Student: The target is a solute-binding protein family 3/N-terminal domain-containing protein from Alphaproteobacteria, possibly just one domain of it: MEIARHLLPNLGVPSIQFIETEFSELLDGLTDGRWAMTTGLFITEARRERVDFSRPIWELPDGLLIRSETAADIHGYTSLAQSPTRRLGIIQDQVQHQTARRLGVPNDRISLFNTYEAAAHAVRAGTIDAYASVALAHRGHLALNPDPYLTVVEVPSTEKPPERGGFAFAKTDASLRQAVDTALTAFVNTPPHHALAARFGFSLPA

The starting nanobody is: DVQLQASGGGSVQAGGSLRLSCVASQNILLFDGMGWYRQVPGSQRERVALIGMIFITYAGSVEGRFTISRDNAKNSIYLQMNNLKPEDSAVYYCRAEDDGGYWGQGTQVTVSS

Computed backbone of the complex, before any changes:
């Protein structure tokens, strides 16, 4: 909502009506004309079949929690896969397990953990070399628990494109979407945008 | 498949406080939002708080008294409930919001006058 309050007056909209609804109704309401724009949603191919999105307003890349001394050697999942000895930790049943295997990290060098703290401790203790999660989760942990011997390496988008979010619009409303995109272009990387990213803890899109 | 486990319910006198927790089996940052709902027997579930990537909303009946928060490392959301009233008595549920949605098991909150 904060981004919308900043953008919409510059588009000449006389007022903003915020409508509260169920998440399951958000896309249907666009196609039915019940509202013109949604709150920020993840941009997916399934959703793009039904609606169009603004340019991204956030990104969620994967990140590796590593010991700072290894930062020159560990650049993403691929550097772990190519190493003969580096070990990777992942929380059981999280999507990073599938990603690591797809990118060639051998299963016998993956350890599964039940909690963030156990995996982070294992990195710190040296029993694993990296712990894969969403980079934002690692940054949040280190913000609350500063440790100069740990750092976060973002996984390159060439290995795994980050999840992205944006505002959604009916496919028939290209003019509103384009106007919002123009306003978003002027907003991105401004101090208000950085303040929102800091307040809510998301990554800024390029 | 996503598992959500809510806890922290209990009995408290009016004016008291409780803190609810909900732990997810998946990374909560990968949902469009996370919410707290409540249900009194014979009624539909109502949403009391919702936290998304760029927004937080509250039901009018709890605004100023309840605070939703999240811990991304612990895959958890919380509901701090202050100045509790008897009408806040309900089963509280957490939900992960996406196209389909996932419900947690409920936790009972009872506020006595």
């Amino acid at each position: 909502m904060e981004i919308a309050r900043h953008l919409l007056p510059n588009l000449g909209v006389p007022s903003i009506q915020f409508i509260e609804t169920e998440f399951s109704e958000l896309l249907d309401g666009l196609t039915d004309g019940r509202w013109a724009m949604t709150t920020g949603l993840f941009i997916t191919e399934a959703r793009r079949e039904r609606v169009d999105f603004s340019r991204p307003i956030w990104e969620l890349p994967d990140g590796l929690l590593i010991r700072s001394e290894t930062a020159a050697d560990i650049h993403g999942y691929t550097s772990l896969a190519q190493s003969p000895t580096r070990r990777l930790g992942i929380i059981q049943d999280q999507v990073q397990h599938q990603t690591a295997r797809r990118l060639g990290v051998p299963n016998d060098r993956i350890s599964l953990f039940n909690t963030y703290e156990a995996a982070a401790h294992a990195v710190r203790a040296g029993t694993i070399d990296a712990y894969a999660s969403v980079a934002l989760a690692h940054r949040g942990h280190l913000a609350l628990n500063p440790d100069p011997y740990l750092t976060v390496v973002e996984v390159p988008s060439t290995e795994k494109p980050p999840e992205r979010g944006g505002f959604a619009f009916a496919k028939t409303d290209a003019s509103l979407r384009q106007a919002v995109d123009t306003a978003l272009t002027a907003f991105v990387n401004t101090p208000p945008h950085h303040a929102l990213a800091a307040r809510f803890g998301f990554s800024l899109p390029a | 498949d996503v598992q959500l486990q809510a806890s922290g319910g209990g009995s408290v006198q009016a004016g008291g406080s409780l803190r609810l927790s909900c732990v997810a089996s998946q990374n909560i940052l990968l949902f469009d939002g996370m919410g707290w709902y409540r249900q009194v027997p014979g009624s539909q579930r109502e949403r009391v708080a919702l936290i998304g990537m760029i927004f937080i909303t509250y039901a009018g009946s709890v605004e100023g008294r309840f605070t939703i928060s999240r811990d991304n490392a612990k895959n958890s959301i919380y509901l701090q409930m202050n100045n509790l009233k008897p009408e806040d008595s309900a089963v509280y549920y957490c939900r992960a919001e996406d196209d389909g949605g996932y419900w947690g098991q409920g936790t009972q909150v009872t506020v006595s006058s």

With each chain numbered sequentially, where do they meet?

Tutor: Both the structures and the binding changes come from a prediction model, not from measurement. The nanobody's CDR2 lies against a hydrophobic patch including target W58, F200 and F202, while CDR1 reaches target V134 and L136. Target F23 is surrounded by side chains from all three CDRs. Nearby, binder D32 and D99 form salt bridges with target R47. Every replacement is in the binder, and each round is compared with the reference, the best design so far.

Student: What happens with N27V, L50M and I56V?

Tutor: Together they are predicted to diminish binding sharply. V27 packs against target V134, which the asparagine only grazed, but M50 largely lets go of target F23, and the shorter V56 loses target F200. Binder L29 also slips off target V134 and L136. New contacts from binder F31 apparently cannot compensate.

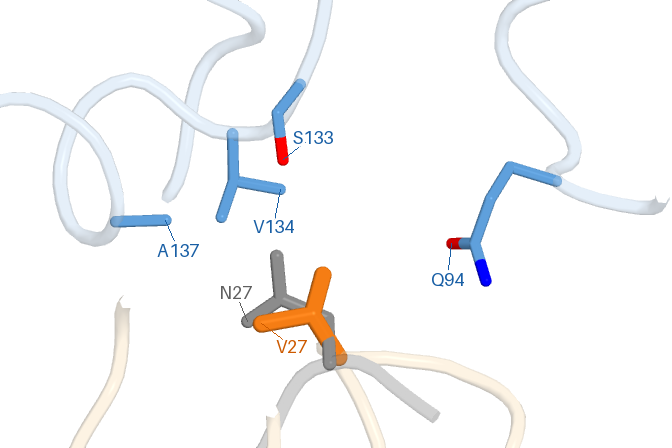
N27V near target Q94 and V134, with the old side chain gray, the new one orange and target residues blue. Throughout, dashed lines are the polar contacts of just the one model drawn; the discussion ignores those that don't recur across predictions.

Student: And F31Y, D32P and I54F?

Tutor: These are expected to reduce affinity. Proline keeps position 32 against target F23 but gives up the salt bridge to target R47 and the hydrogen bond to the target's F42 backbone. F54 trades target F167 for I57, while Y31 remains marginal. The lost polar bonds are a plausible cause.

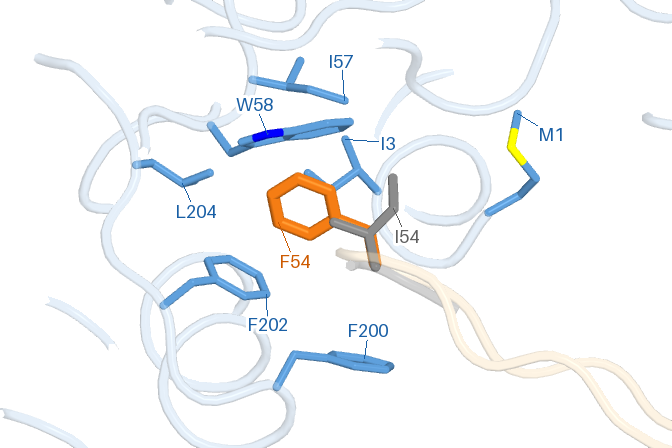
I54F among target I3, I57, W58 and F202.

Student: How about L30F with I54L?

Tutor: The pair is predicted to be tolerated, with no clear change, so the reference stays. The larger F30 extends from target V134 to F42, L60 and E163. L54 keeps target W58 and F202 and gains I57, but loses I3 and F167, and contacts with target F200 disappear elsewhere. Gains and losses may cancel.

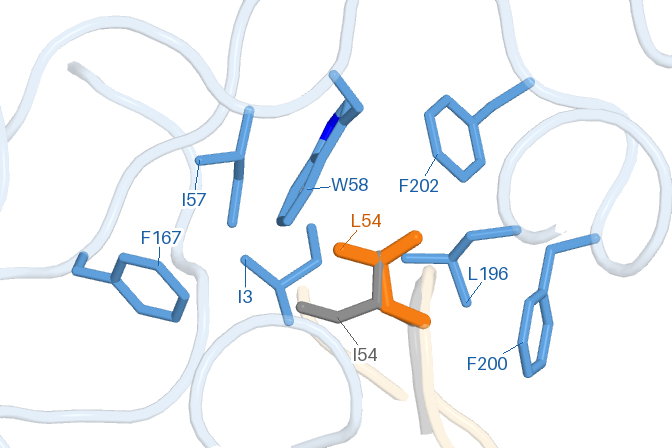
I54L beside target I3, W58, F167 and F202.

Student: What do F31T and E97Q do?

Tutor: They are computed to be unfavorable. T31 only brushes target F42, as before, and Q97 still rests on target F23. The losses lie elsewhere: binder L50 leaves target F23, and binder D99 loses its salt bridge. Removing a negative charge may weaken CDR3's attraction to target R47.

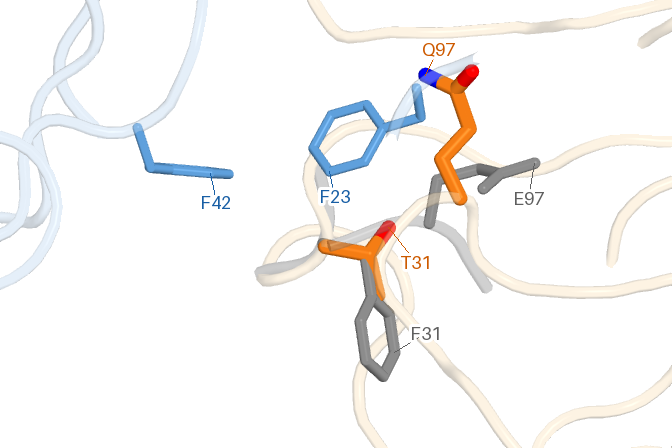
E97Q and F31T with target F23 and F42.

Student: Suppose we take D32V and L50W.

Tutor: That is predicted to be severely damaging. No reliable binding arrangement emerges, so the new contacts are unknown. Valine cannot reproduce the aspartate's salt bridge, and tryptophan might crowd the space where L50 meets target F23.

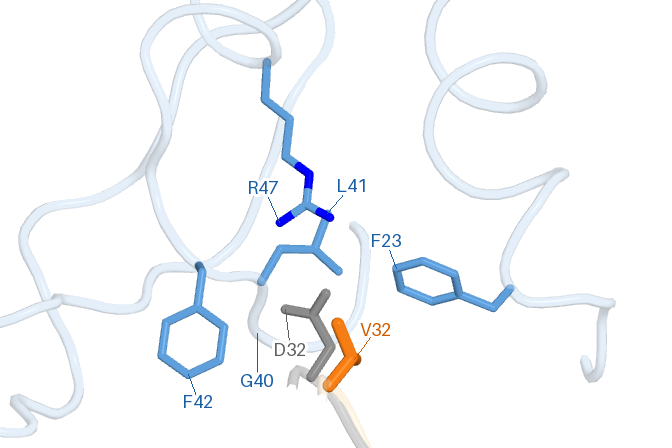
D32V near target F23, F42 and R47.

Student: What about D32W and D99Q?

Tutor: They are expected to reduce affinity greatly. W32 packs against target F23, L26 and L41 and hydrogen-bonds to target T39 and the G40 backbone. However, both salt bridges to target R47 vanish, and binder L50 and E97 come away from target F23. Bulk seems a poor substitute for charge pairing here.

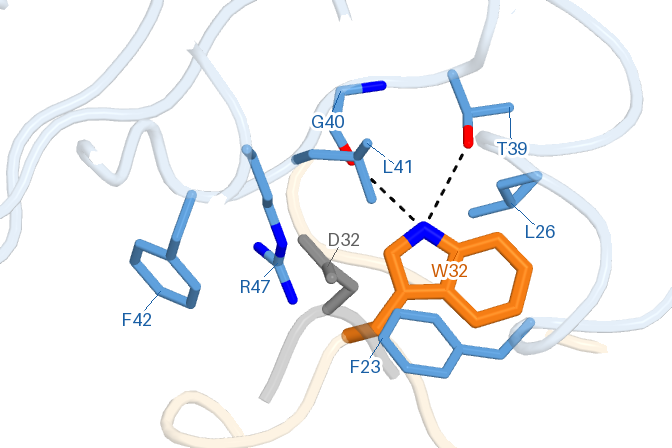
D32W among target F23, L26, T39, L41 and R47.

Student: And L29V, D32S and F55L?

Tutor: The set is computed to be strongly unfavorable, and the model cannot place the nanobody with confidence. Smaller side chains could weaken the hold of position 29 on target V134 and L136, and of position 55 on target F23 and T39. Serine also lacks the aspartate's charge. Their separate effects are unknown.

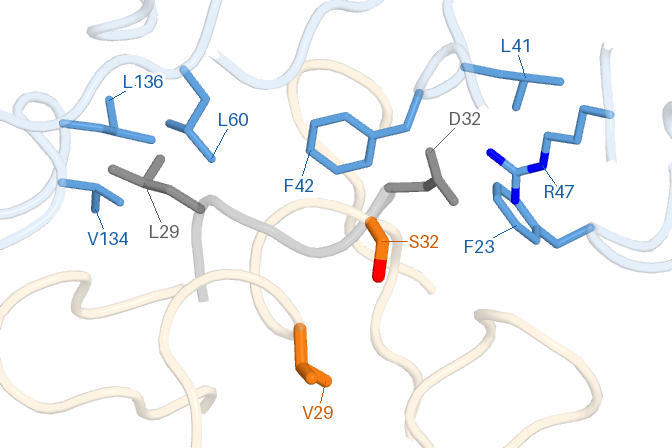
D32S and L29V with target F42, R47, V134 and L136.

Student: What comes of I28V, T57I and E97D?

Tutor: Binding is predicted to diminish steeply, again without a dependable model of the complex. In the reference, I28 has no stable target contact, T57 skims target E20, and E97 lies on target F23. Those contacts do not explain so large an effect.

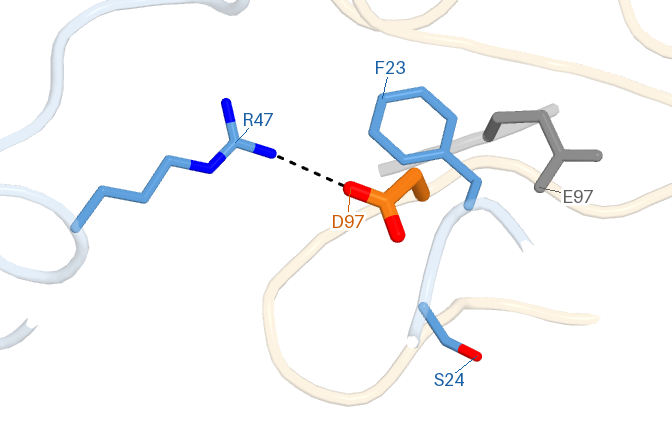
E97D near target F23, S24 and R47.

Student: How do Q26H and F31D fare?

Tutor: They are predicted to be damaging. H26 loses the glutamine's faint contact with target D93 and Q94, and D31 stays at the fringe of target F42. Binder I54 and N72 gain some packing, but binder D99 parts from target R47, so the cost may be indirect.

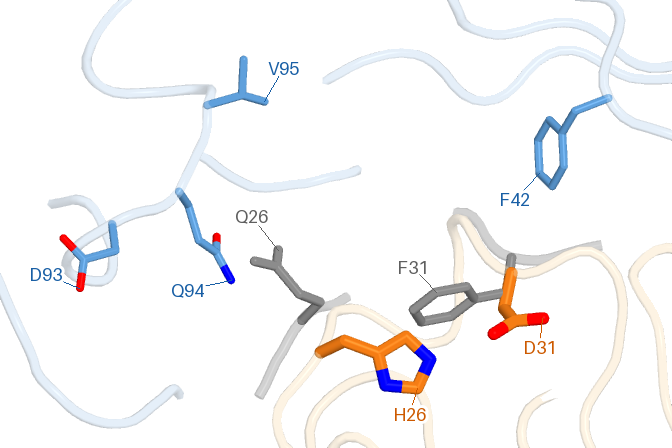
Q26H and F31D with target F42, D93 and Q94.

Student: What about L29Y with E97D?

Tutor: This pair is expected to enhance affinity, and both enter the reference. Y29 keeps target V134 and L136, offering them a broad aromatic face, and D97 stays on target F23. Framework Y37 and R47 of the binder gain a hydrogen bond and a salt bridge, respectively, to target E22, though binder R70 loses its bond to the target's F200 backbone. E97D also appeared with I28V and T57I, so that earlier drop probably depended on its companions.

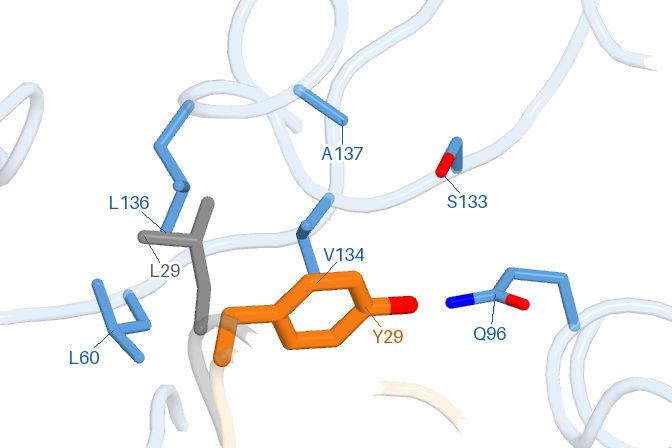
L29Y beside target V134 and L136.

Student: What do D32N and I56T bring?

Tutor: They are computed to be unfavorable. N32 preserves the packing and the hydrogen bond to the target's F42 backbone, but not the salt bridge. T56 still meets target F200, with a more polar side chain. Binder D98 picks up target R47 and binder R95 pairs with target E22, yet this does not make up the difference. Charge at 32 may matter, though I56T could share the blame.

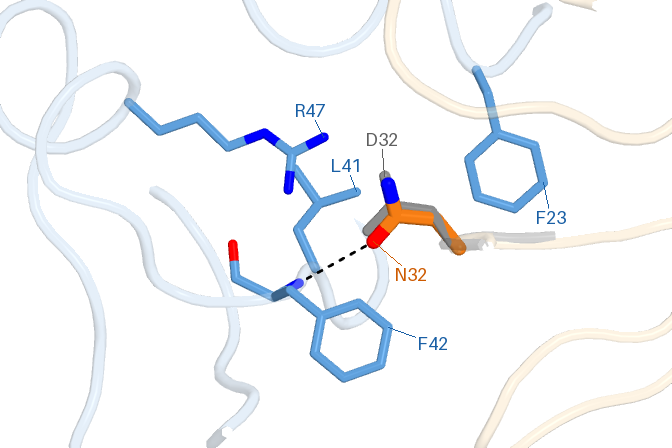
D32N with target F23, L41, F42 and R47.

Student: And F31W with M53L?

Tutor: These are predicted to diminish binding drastically, leaving no trustworthy docked structure. Flexible M53 fits against target W58, L60 and F202, where branched leucine may sit badly. Alternatively, tryptophan may be too large for position 31, which had only grazed target F42.

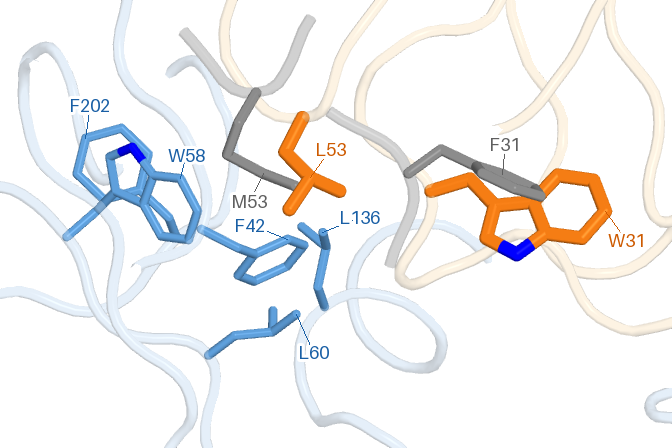
M53L and F31W near target F42, W58, L60 and F202.

Student: What happens with G52A, T57Q and D98N?

Tutor: They are predicted to be advantageous, and all three join the reference. A52 adds a light touch on target F23, Q57 just reaches target E20, and N98 stays marginal to target R47. Binder K74 gains packing on target E117, while binder F55 leaves target F23. The contacts explain little, though alanine might stiffen CDR2.

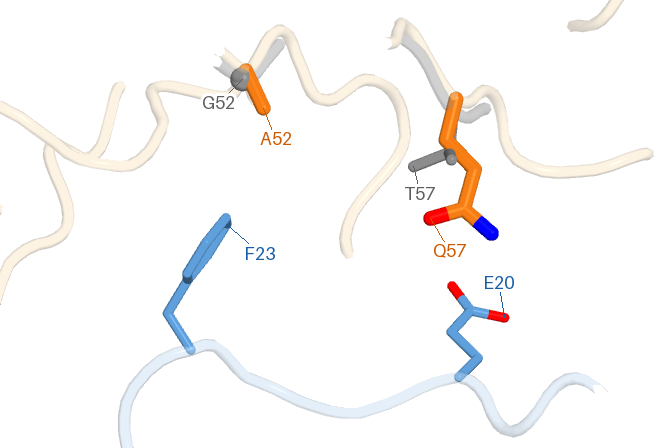
G52A and T57Q with target E20 and F23.

Student: How about F31M and G33F?

Tutor: The combination is predicted to boost binding and becomes the reference. Glycine hardly reached target F23, whereas F33 packs against target F23, L26 and T39, seemingly filling an empty hydrophobic space. Binder L50 leaves target F23 as the ring arrives. M31 remains peripheral to target F42, so F33 is the likelier contributor, although neither is tested alone.

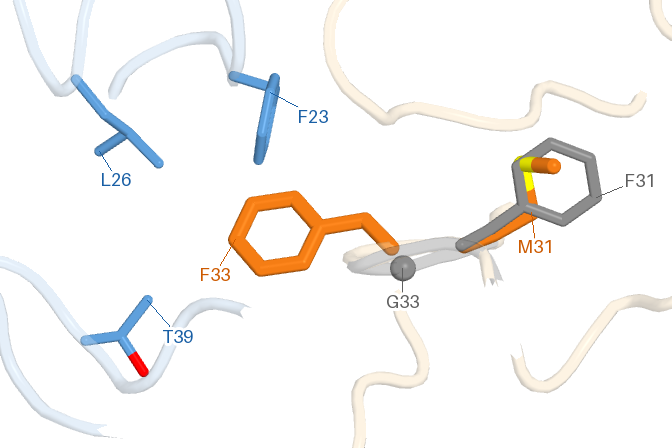
G33F and F31M with target F23, L26 and T39.

Student: What follows from L30G and D97Y?

Tutor: They are expected to reduce affinity. G30 loses the leucine's slight contact with target E163. Y97 adds target S24 to its packing on F23, but binder D32 no longer packs on that target ring. A looser CDR1 or the lost negative charge could be responsible.

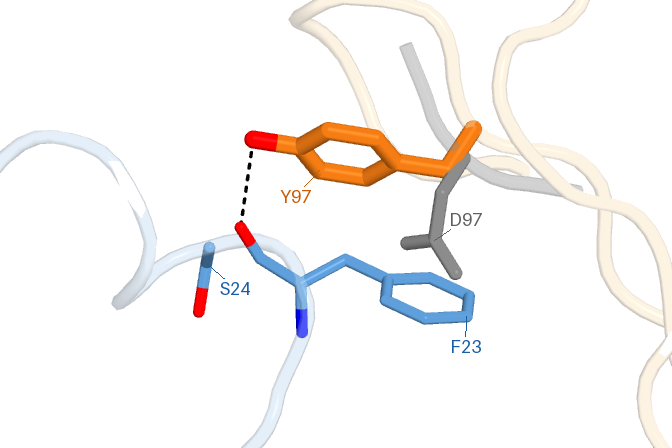
D97Y beside target F23 and S24.

Student: And F33N, F55V and D97A?

Tutor: These are predicted to be highly damaging. Polar N33 loses target L26 and T39 and scarcely reaches F23. V55 gives up the phenylalanine's packing on target M1 and T39, while A97 still meets target F23. Removing both rings probably leaves this region poorly filled.

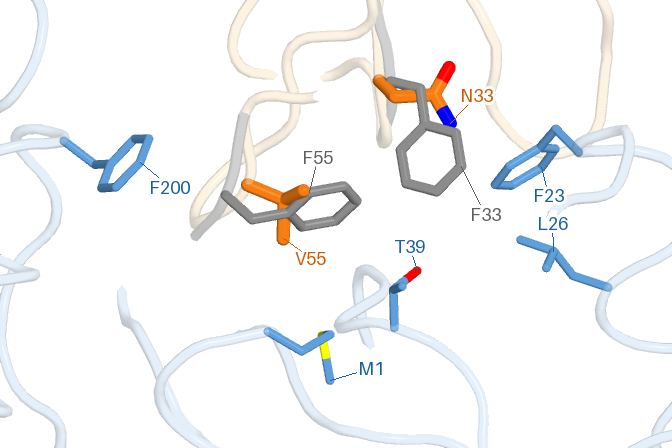
F33N and F55V among target M1, F23, L26 and T39.

Student: What about F55I and D97E?

Tutor: The pair is computed to be unfavorable. I55 retains target T39 but loses M1, and E97 keeps both the charge and the contact with target F23. Isoleucine may lack the ring's reach, though the longer acid at 97 could also contribute.

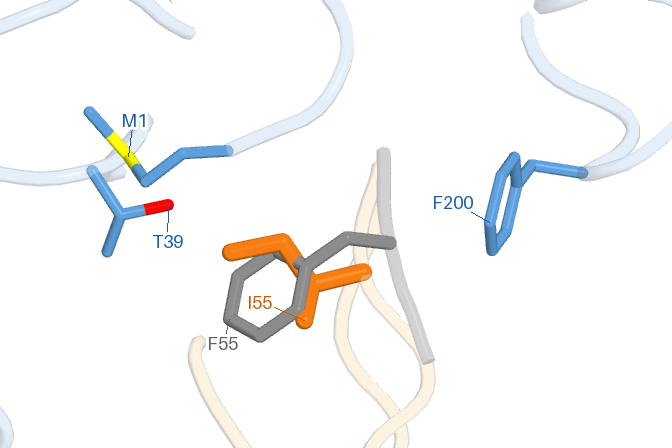
F55I near target M1, T39 and F200.

Student: How do L30W, I54V and F55L fare?

Tutor: They are predicted to diminish binding. W30 spreads over target F42, L60, V134 and E163, but binder Y29 loses target L136. V54 keeps only target F202, surrendering I3, I57, W58, F167 and L196, and L55 merely brushes target M1 and T39. Extra CDR1 contact apparently cannot repay a hollowed CDR2 interface.

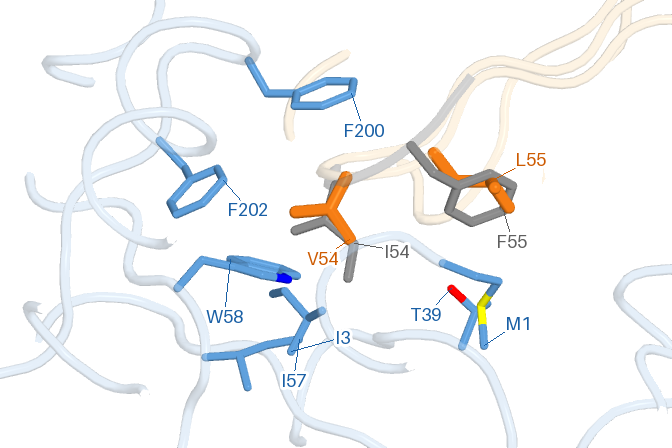
I54V and F55L among target M1, I3, T39, W58 and F202.

Student: Which design comes out best overall?

Tutor: The one carrying L29Y, F31M, G33F, G52A, T57Q, E97D and D98N. It is expected to enhance affinity greatly over the start, and its interface is modelled confidently. Its sequence is: DVQLQASGGGSVQAGGSLRLSCVASQNIYLMDFMGWYRQVPGSQRERVALIAMIFIQYAGSVEGRFTISRDNAKNSIYLQMNNLKPEDSAVYYCRADNDGGYWGQGTQVTVSS

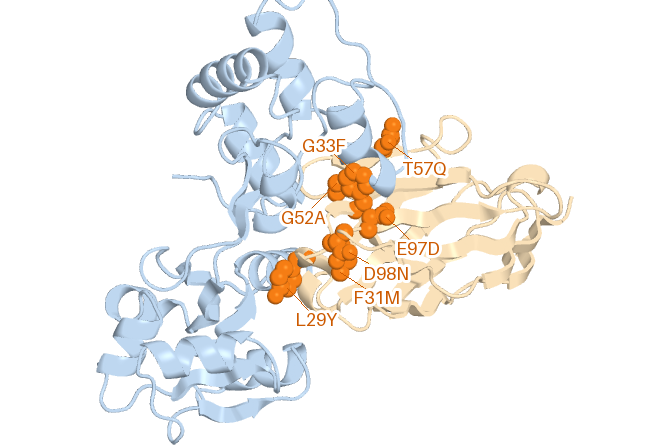
The final complex, with the target pale blue, the binder pale orange and side chains that differ from the start as orange spheres.

Student: So what does this target want from a binder?

Tutor: The predictions favor well-filled hydrophobic patches beside a charged anchor, although the replacements come in groups, so individual preferences are inferences. In CDR2, they favor M53 and I54 against target W58 and F202, an aromatic ring at 55 against target M1 and T39, and I56 against target F200. In CDR1, they favor aromatic side chains at 29, on target V134 and L136, and at 33, on target F23, L26 and T39. Binder D32 and D99 supply negative charges for target R47, and a short acid suits 97. The binder's framework adds polar bonds, from Y37 to target E22 and from its own R47 to target E20.

The predictions argue against removing the charge at 32, shrinking the hydrophobic side chains at 33 and 54 to 56, or counting on extra bulk at 30 to offset those losses.